Changes to a nanobody designed against a bacterial nuclear transport factor 2 family protein

The starting design is a nanobody that sits across a helix and a neighbouring strand of its target, a bacterial nuclear transport factor 2 family protein. All structures and outcomes here are computed predictions, with nothing measured in a laboratory.

Target: MQADEAAIVATLDTKYQAAVKANDAAGMAAILADDFILVTGRGKAFTKQDLLEQARTKATIYEKQDELEQKVRLYGNTAVVTALLWEKGVADGKPFDKKLWFSDTYVKTPAGWKYVFGQASLALPE

Starting design: QVQLQESGGGLVQPGGSLRLSCAASGTTLGNYTNGWYRQAPGKERELVASILIGGGALYAESVEGRFTISRDNVKNTLYLQMNSLKPEDTAMYYCRDFIHDSWGQGTQVTVSS

The two are predicted to dock like this:
Amino acid sequence: MQADEAAIVATLDTKYQAAVKANDAAGMAAILADDFILVTGRGKAFTKQDLLEQARTKATIYEKQDELEQKVRLYGNTAVVTALLWEKGVADGKPFDKKLWFSDTYVKTPAGWKYVFGQASLALPE
Amino acid sequence: QVQLQESGGGLVQPGGSLRLSCAASGTTLGNYTNGWYRQAPGKERELVASILIGGGALYAESVEGRFTISRDNVKNTLYLQMNSLKPEDTAMYYCRDFIHDSWGQGTQVTVSS
């Protein structure tokens, strides 16, 4: 039961990163909570609408948006995913190739698990 | 197309061990969460163990300490080492690739004297 929920949430987080990689706004919207917030390593906040618009406009083109390591912790109807993300691509004409740790918080609702909050760290040195 | 093929089931006495294998094609197992499920006659399929990206493992309470899930990314194969087997472990065992919602055909494990 708890192991089942952890595997479900881990898979949802991987599906979310795959949707981001593909600029698949519909796939992202299905996982994001309506009041979702992402806070980046430099403290900038993005709403669900902000992220969906970035996907629709293809503001970033991804070669990599891949989880290299993942852990899930459950606290009743709340789950925290921590993962090492490799992201590589082009944003605003500028190439990037970086790895960073993030944490993603999911809450189980009557409609299933939803991604409610993300916190990314600064990129790892290199 | 994703294909998963389980092997390694069989008949074993209580206290014995088996190692299940799941060979995969059409997917790279190490990029995703994978798991072993089991289904005893008349019961619903239940998760036995899962392995996350990077190798972290999670287990059902009923098997923790006795079963070990692992993955060989070179062979693209998922394993379940089952030790200290009990009659309650008798079931058809299935591997699953969660991202593609793909299942193998199953391999029977029977624990009986």

Numbering is sequential along each chain and follows no antibody scheme. On the target helix, the binder's framework residue Tyr37 hydrogen-bonds to Asp4, and Leu47 rests against Ala3 and Asp4. The binder's CDR1 and CDR3 loops cover Ala7, Thr11, Thr14 and Lys15, while CDR2 meets the strand from Glu67 to Lys71. Each step alters the incumbent, the best design so far, and is compared with it.

The first step, Gly54Phe, replaces a CDR2 glycine that grazes target Leu68 and Glu69. The variant scores far below the starting design and is dropped. It has no reliable pose, perhaps because a ring cannot fit so near the strand.

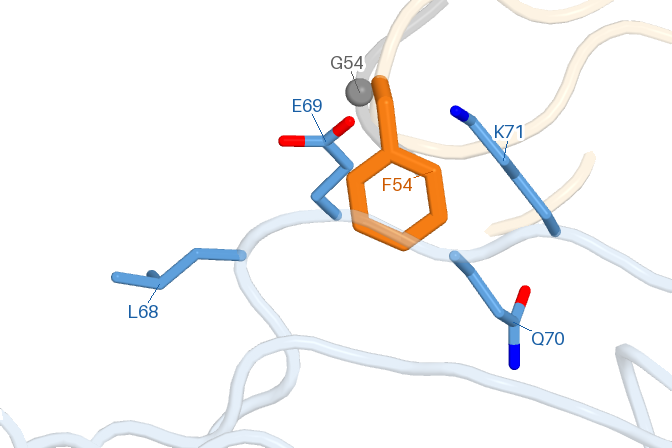
Gly54Phe laid onto the earlier pose, with the old residue gray, the new side chain orange, and target Leu68, Glu69, Gln70 and Lys71 blue. Throughout, dashed lines are the polar contacts of just the one model drawn; the text goes by what most predictions agree on, which may be fewer bonds.

Next is Ile53Met+Tyr59Phe, both in CDR2. Ile53 lies against target Glu67, Leu68 and Gln70 and shares a backbone hydrogen bond with Gln70, while Tyr59 brushes Ala3. The pair is expected to reduce affinity sharply. The binder cannot be placed with confidence, and neither change can be blamed individually.

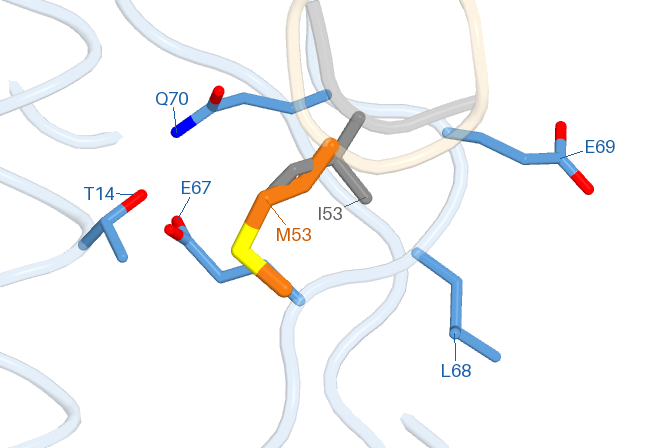
Ile53Met beside target Glu67, Leu68 and Gln70.

Ile53Arg puts a positive charge at that same strand contact. It scores below the incumbent. Arg53 forms a salt bridge with target Asp66 and binder Tyr37 settles against Asp4, but the isoleucine's contacts, its backbone hydrogen bond and binder Leu52's contact with Lys71 all disappear. The salt bridge apparently does not repay the looser fit along the strand.

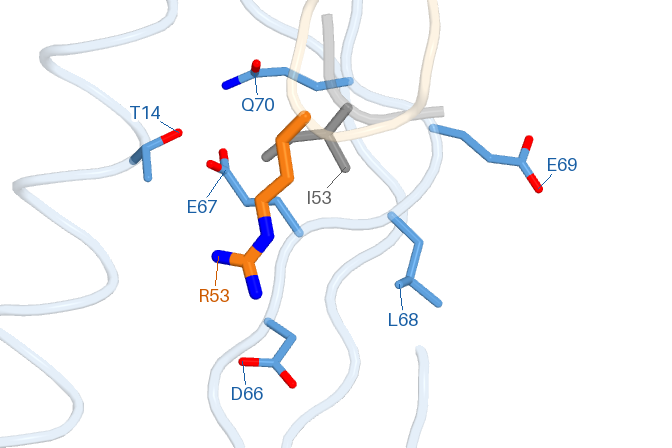
Ile53Arg with target Asp66, Glu67, Leu68 and Gln70.

Leu52Ile+Ile53Arg combines that arginine with a change to the adjacent CDR2 leucine, which leans on target Lys71. This variant is expected to be a much weaker binder, and its placement is uncertain. Since the drop exceeds that of Ile53Arg alone, the isoleucine probably adds harm, possibly by branching nearer the backbone.

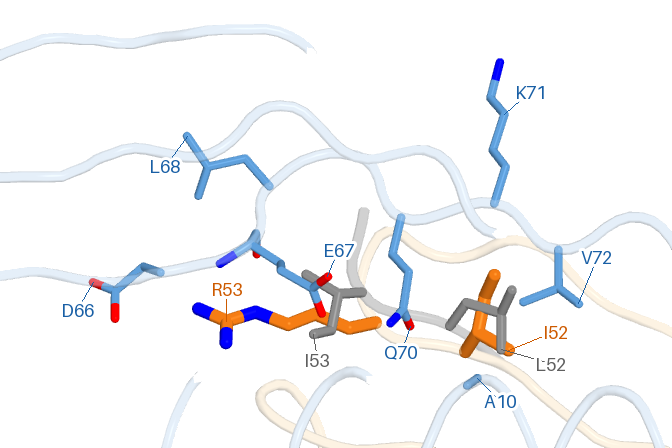
Leu52Ile+Ile53Arg near target Ala10, Asp66, Gln70 and Lys71.

In CDR1, Thr33Asp replaces a threonine resting on target Ala7. The change is expected to hurt badly. No dependable pose emerges, and a plausible cause is the cost of burying a carboxylate against alanine's methyl group.

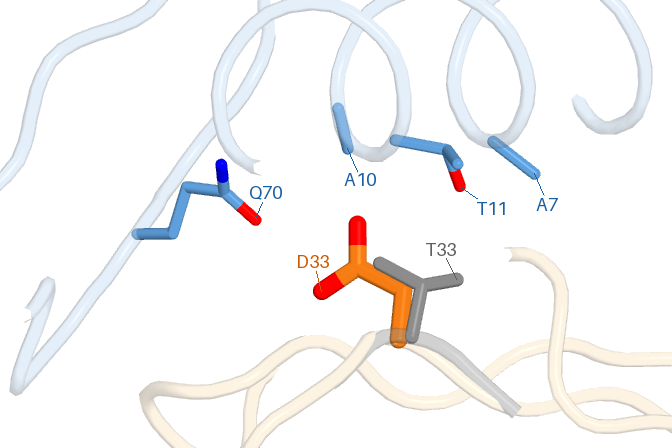
Thr33Asp laid onto the earlier pose, with target Ala7, Ala10, Thr11 and Gln70.

Leu52Glu exchanges the leucine touching target Lys71 for an acid. It scores far below the incumbent and lacks a trustworthy pose. Although the charges are opposite, the site may depend more on nonpolar contact with the lysine's hydrocarbon stem.

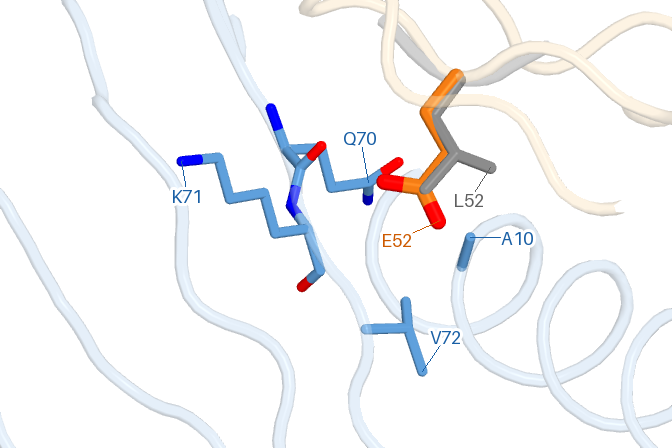
Leu52Glu laid onto the earlier pose, with target Ala10, Lys71 and Val72.

Gly56Ser adds a small polar side chain at a CDR2 position with no consistent target contact. The variant scores above the starting design and becomes the incumbent. Ser56 lightly touches target Gln70 and Lys71, while binder Ile53 loses its packing against Gln70. These contacts hardly explain the gain, though serine may steady the loop.

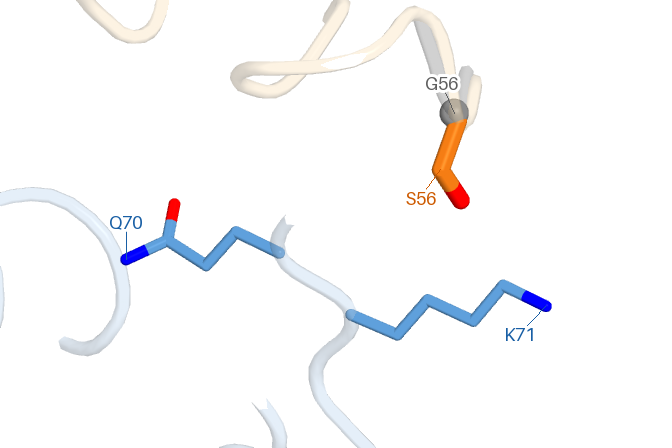
Gly56Ser next to target Gln70 and Lys71.

Leu58Ile reshapes a CDR2 side chain lying against target Ala6. Predicted binding is about the same, so the incumbent stays. Ile58 sits on Ala3 instead and binder Ile53 regains its packing with Gln70, which suggests an even trade of contacts.

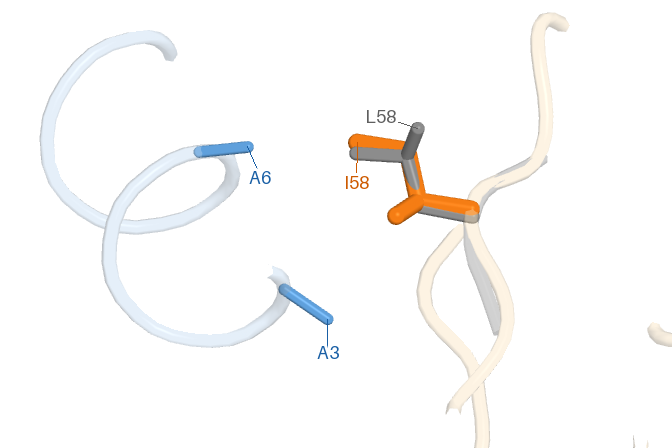
Leu58Ile with target Ala3 and Ala6.

Leu52Arg+Tyr59Leu replaces the leucine now nestled among target Ala10, Lys71 and Val72, along with the tyrosine skimming Ala3. A much weaker binder is expected, and no pose is convincing. Repulsion between arginine and Lys71 could contribute, but the two changes are not separated.

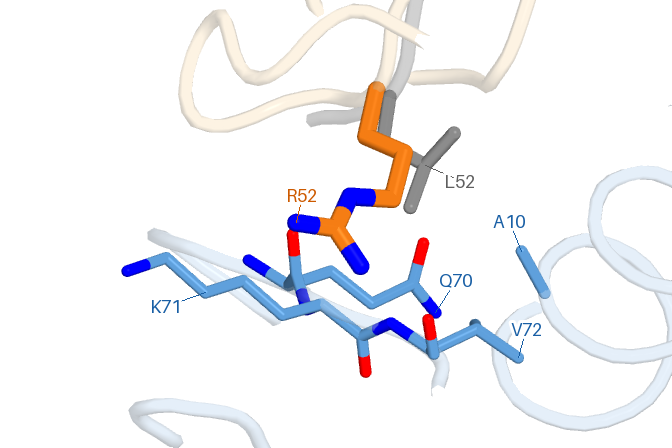
Leu52Arg laid onto the earlier pose, with target Ala10, Lys71 and Val72.

Leu52Gln presents a neutral amide to the same three target residues that surround the leucine. It scores far below the incumbent. Gln52 keeps the Lys71 contact and hydrogen-bonds to the Val72 backbone, but no longer packs against Ala10 or Val72. The nonpolar fit seems to be worth more than the new bond.

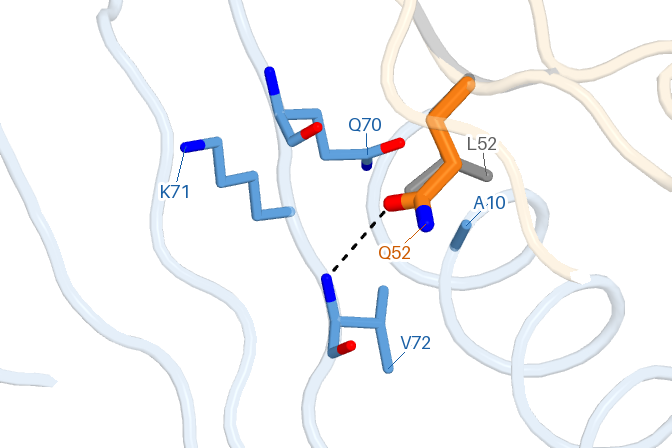
Leu52Gln among target Ala10, Gln70, Lys71 and Val72.

Leu52Asp places a short acid in that leucine's niche. The change is expected to reduce affinity greatly. The pose is unresolved, consistent with a charged group being a poor match for target Ala10 and Val72.

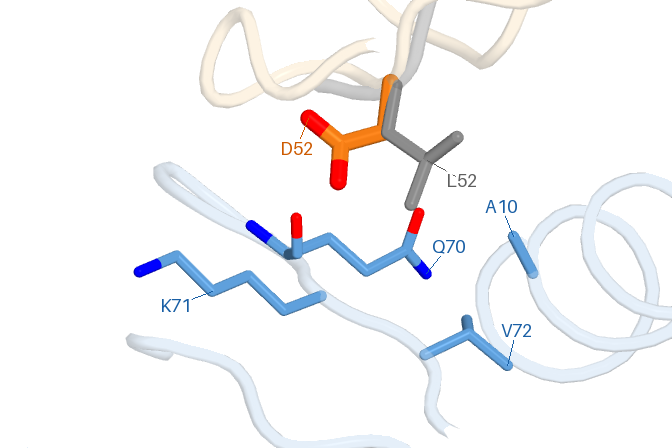
Leu52Asp laid onto the earlier pose, with target Ala10, Lys71 and Val72.

In CDR3, Ile99Phe replaces an isoleucine that contacts target Lys15 in the incumbent. It is expected to enhance affinity and is carried forward alongside Ser56. Phe99 spreads over Thr14, Lys15 and Ala18, probably because a broad ring covers the helix surface better than a compact branched chain.

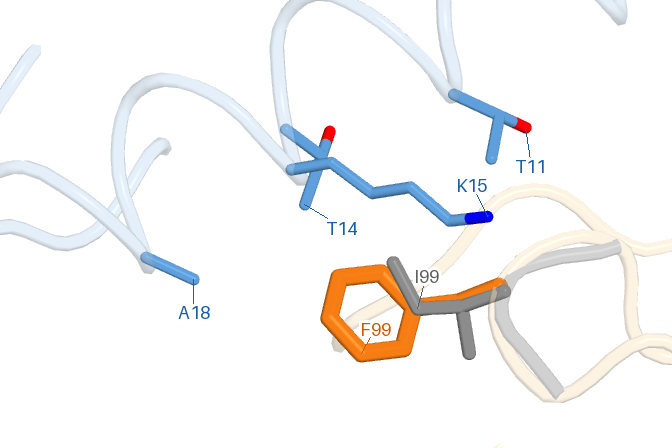
Ile99Phe with target Thr11, Thr14, Lys15 and Ala18.

Ser50Ala+Leu58Ile alters two CDR2 residues in faint contact with the helix, Ser50 with target Ala3 and Ala7, and Leu58 with Ala6. The pair scores above the incumbent, and both changes are kept. Ala50 just reaches Ala7, while Ile58 fits against Ala3 and Ala6. Leu58Ile alone is neutral in the earlier background, so the gain may come from removing a hydroxyl near this alanine patch or from the combination.

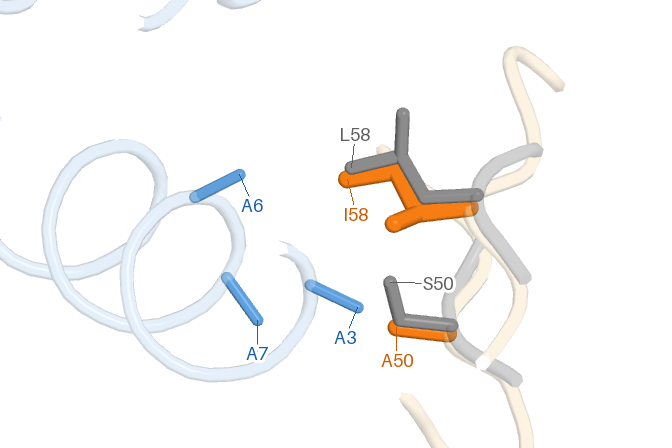
Ser50Ala+Leu58Ile facing target Ala3, Ala6 and Ala7.

Phe99Tyr adds a hydroxyl to the ring covering target Thr14, Lys15 and Ala18. The variant scores about level with the incumbent and is not adopted. Tyr99 trades Ala18 for Thr11, and binder Leu52 picks up Gln70. Either aromatic ring appears to suit this stretch of helix.

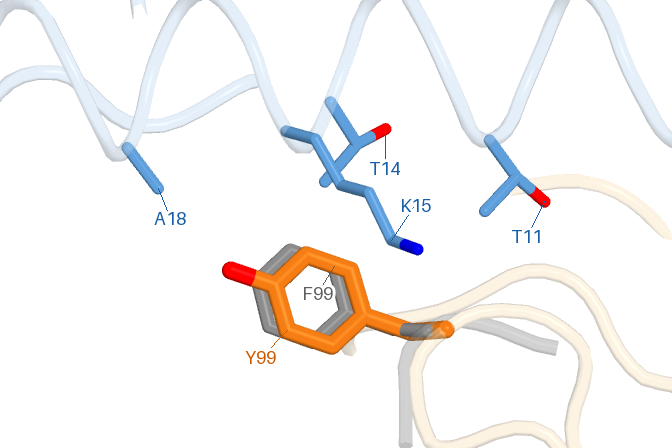
Phe99Tyr beside target Thr11, Thr14, Lys15 and Ala18.

Thr33Leu+Leu52Val enlarges a residue now loosely touching target Ala7, Ala10, Thr11 and Gln70, and shortens the one seated on Ala10 and Lys71. Together they are expected to hurt severely. Leu33 rests on Ala7, and Val52 meets Gln70 in place of Ala10 and Lys71. Valine may be too short to bridge helix and strand, although crowding by Leu33 could also be responsible.

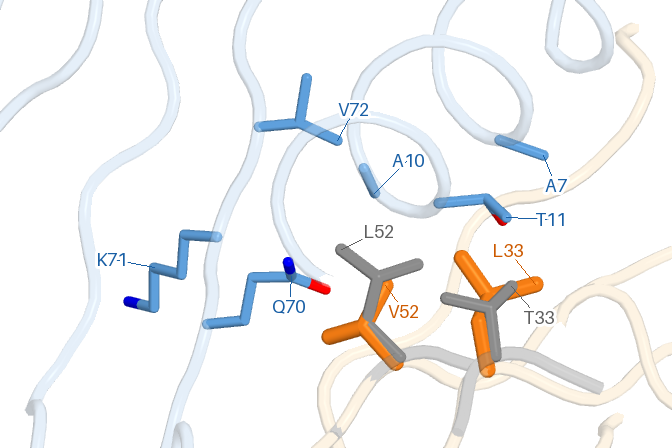
Thr33Leu+Leu52Val with target Ala7, Ala10, Gln70 and Lys71.

Phe98Asn swaps the CDR3 ring lying on target Ala7 and Thr11 for a small amide. Expected affinity is essentially unchanged, and Phe98 stays. Asn98 only grazes those residues, and binder Tyr37 loses its hydrogen bond to Asp4. The contacts do not explain why these losses cost so little.

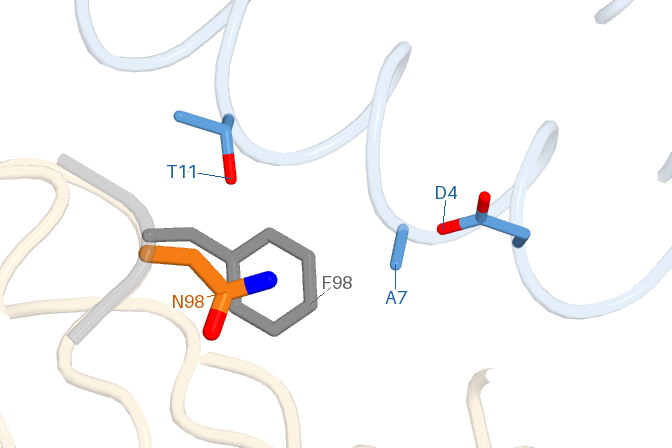
Phe98Asn with target Asp4, Ala7 and Thr11.

Phe99Ile restores the original residue in place of the ring on target Thr14, Lys15 and Ala18. It scores below the incumbent and is discarded. Ile99 touches Thr11 and Lys15, and binder Leu52 gains Gln70. The result again suggests that a ring covers this site better.

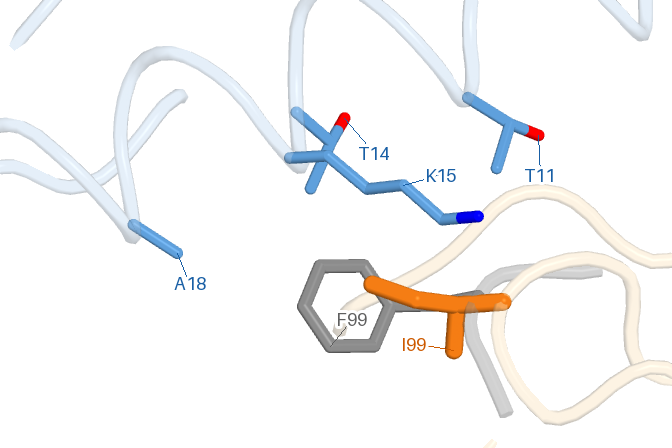
Phe99Ile near target Thr11, Thr14, Lys15 and Ala18.

The best design overall carries Ser50Ala+Gly56Ser+Leu58Ile+Ile99Phe. It scores far above the starting design, and its interface is predicted with confidence.

Final design: QVQLQESGGGLVQPGGSLRLSCAASGTTLGNYTNGWYRQAPGKERELVAAILIGGSAIYAESVEGRFTISRDNVKNTLYLQMNSLKPEDTAMYYCRDFFHDSWGQGTQVTVSS

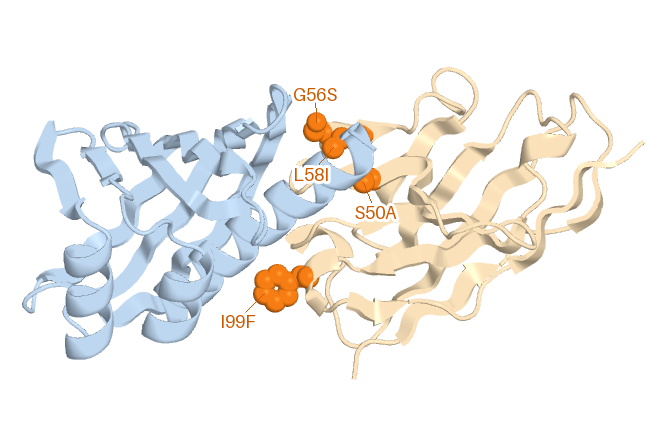
The final complex, with the target pale blue, the binder pale orange and the side chains that differ from the start as orange spheres.

Against this target, the predictions favor a largely nonpolar binder surface spanning helix and strand. At the strand they favor Leu52, which links target Ala10 and Lys71, and Ile53, which lies on Glu67 and Leu68 with a backbone hydrogen bond to Gln70. On the helix they favor an aromatic residue at binder position 99, over Thr14 and Lys15, and Ala50 together with Ile58 at the alanine patch. Serine is preferred to glycine at binder position 56. Framework Tyr37 and Leu47 cover the start of the helix but are untested, while position 98 tolerates asparagine. The changes to avoid are polar or charged replacements for Leu52, arginine at 53, aspartate at 33 and a bulky ring at 54. At positions 52 and 53, a new hydrogen bond or salt bridge is not predicted to make up for lost packing.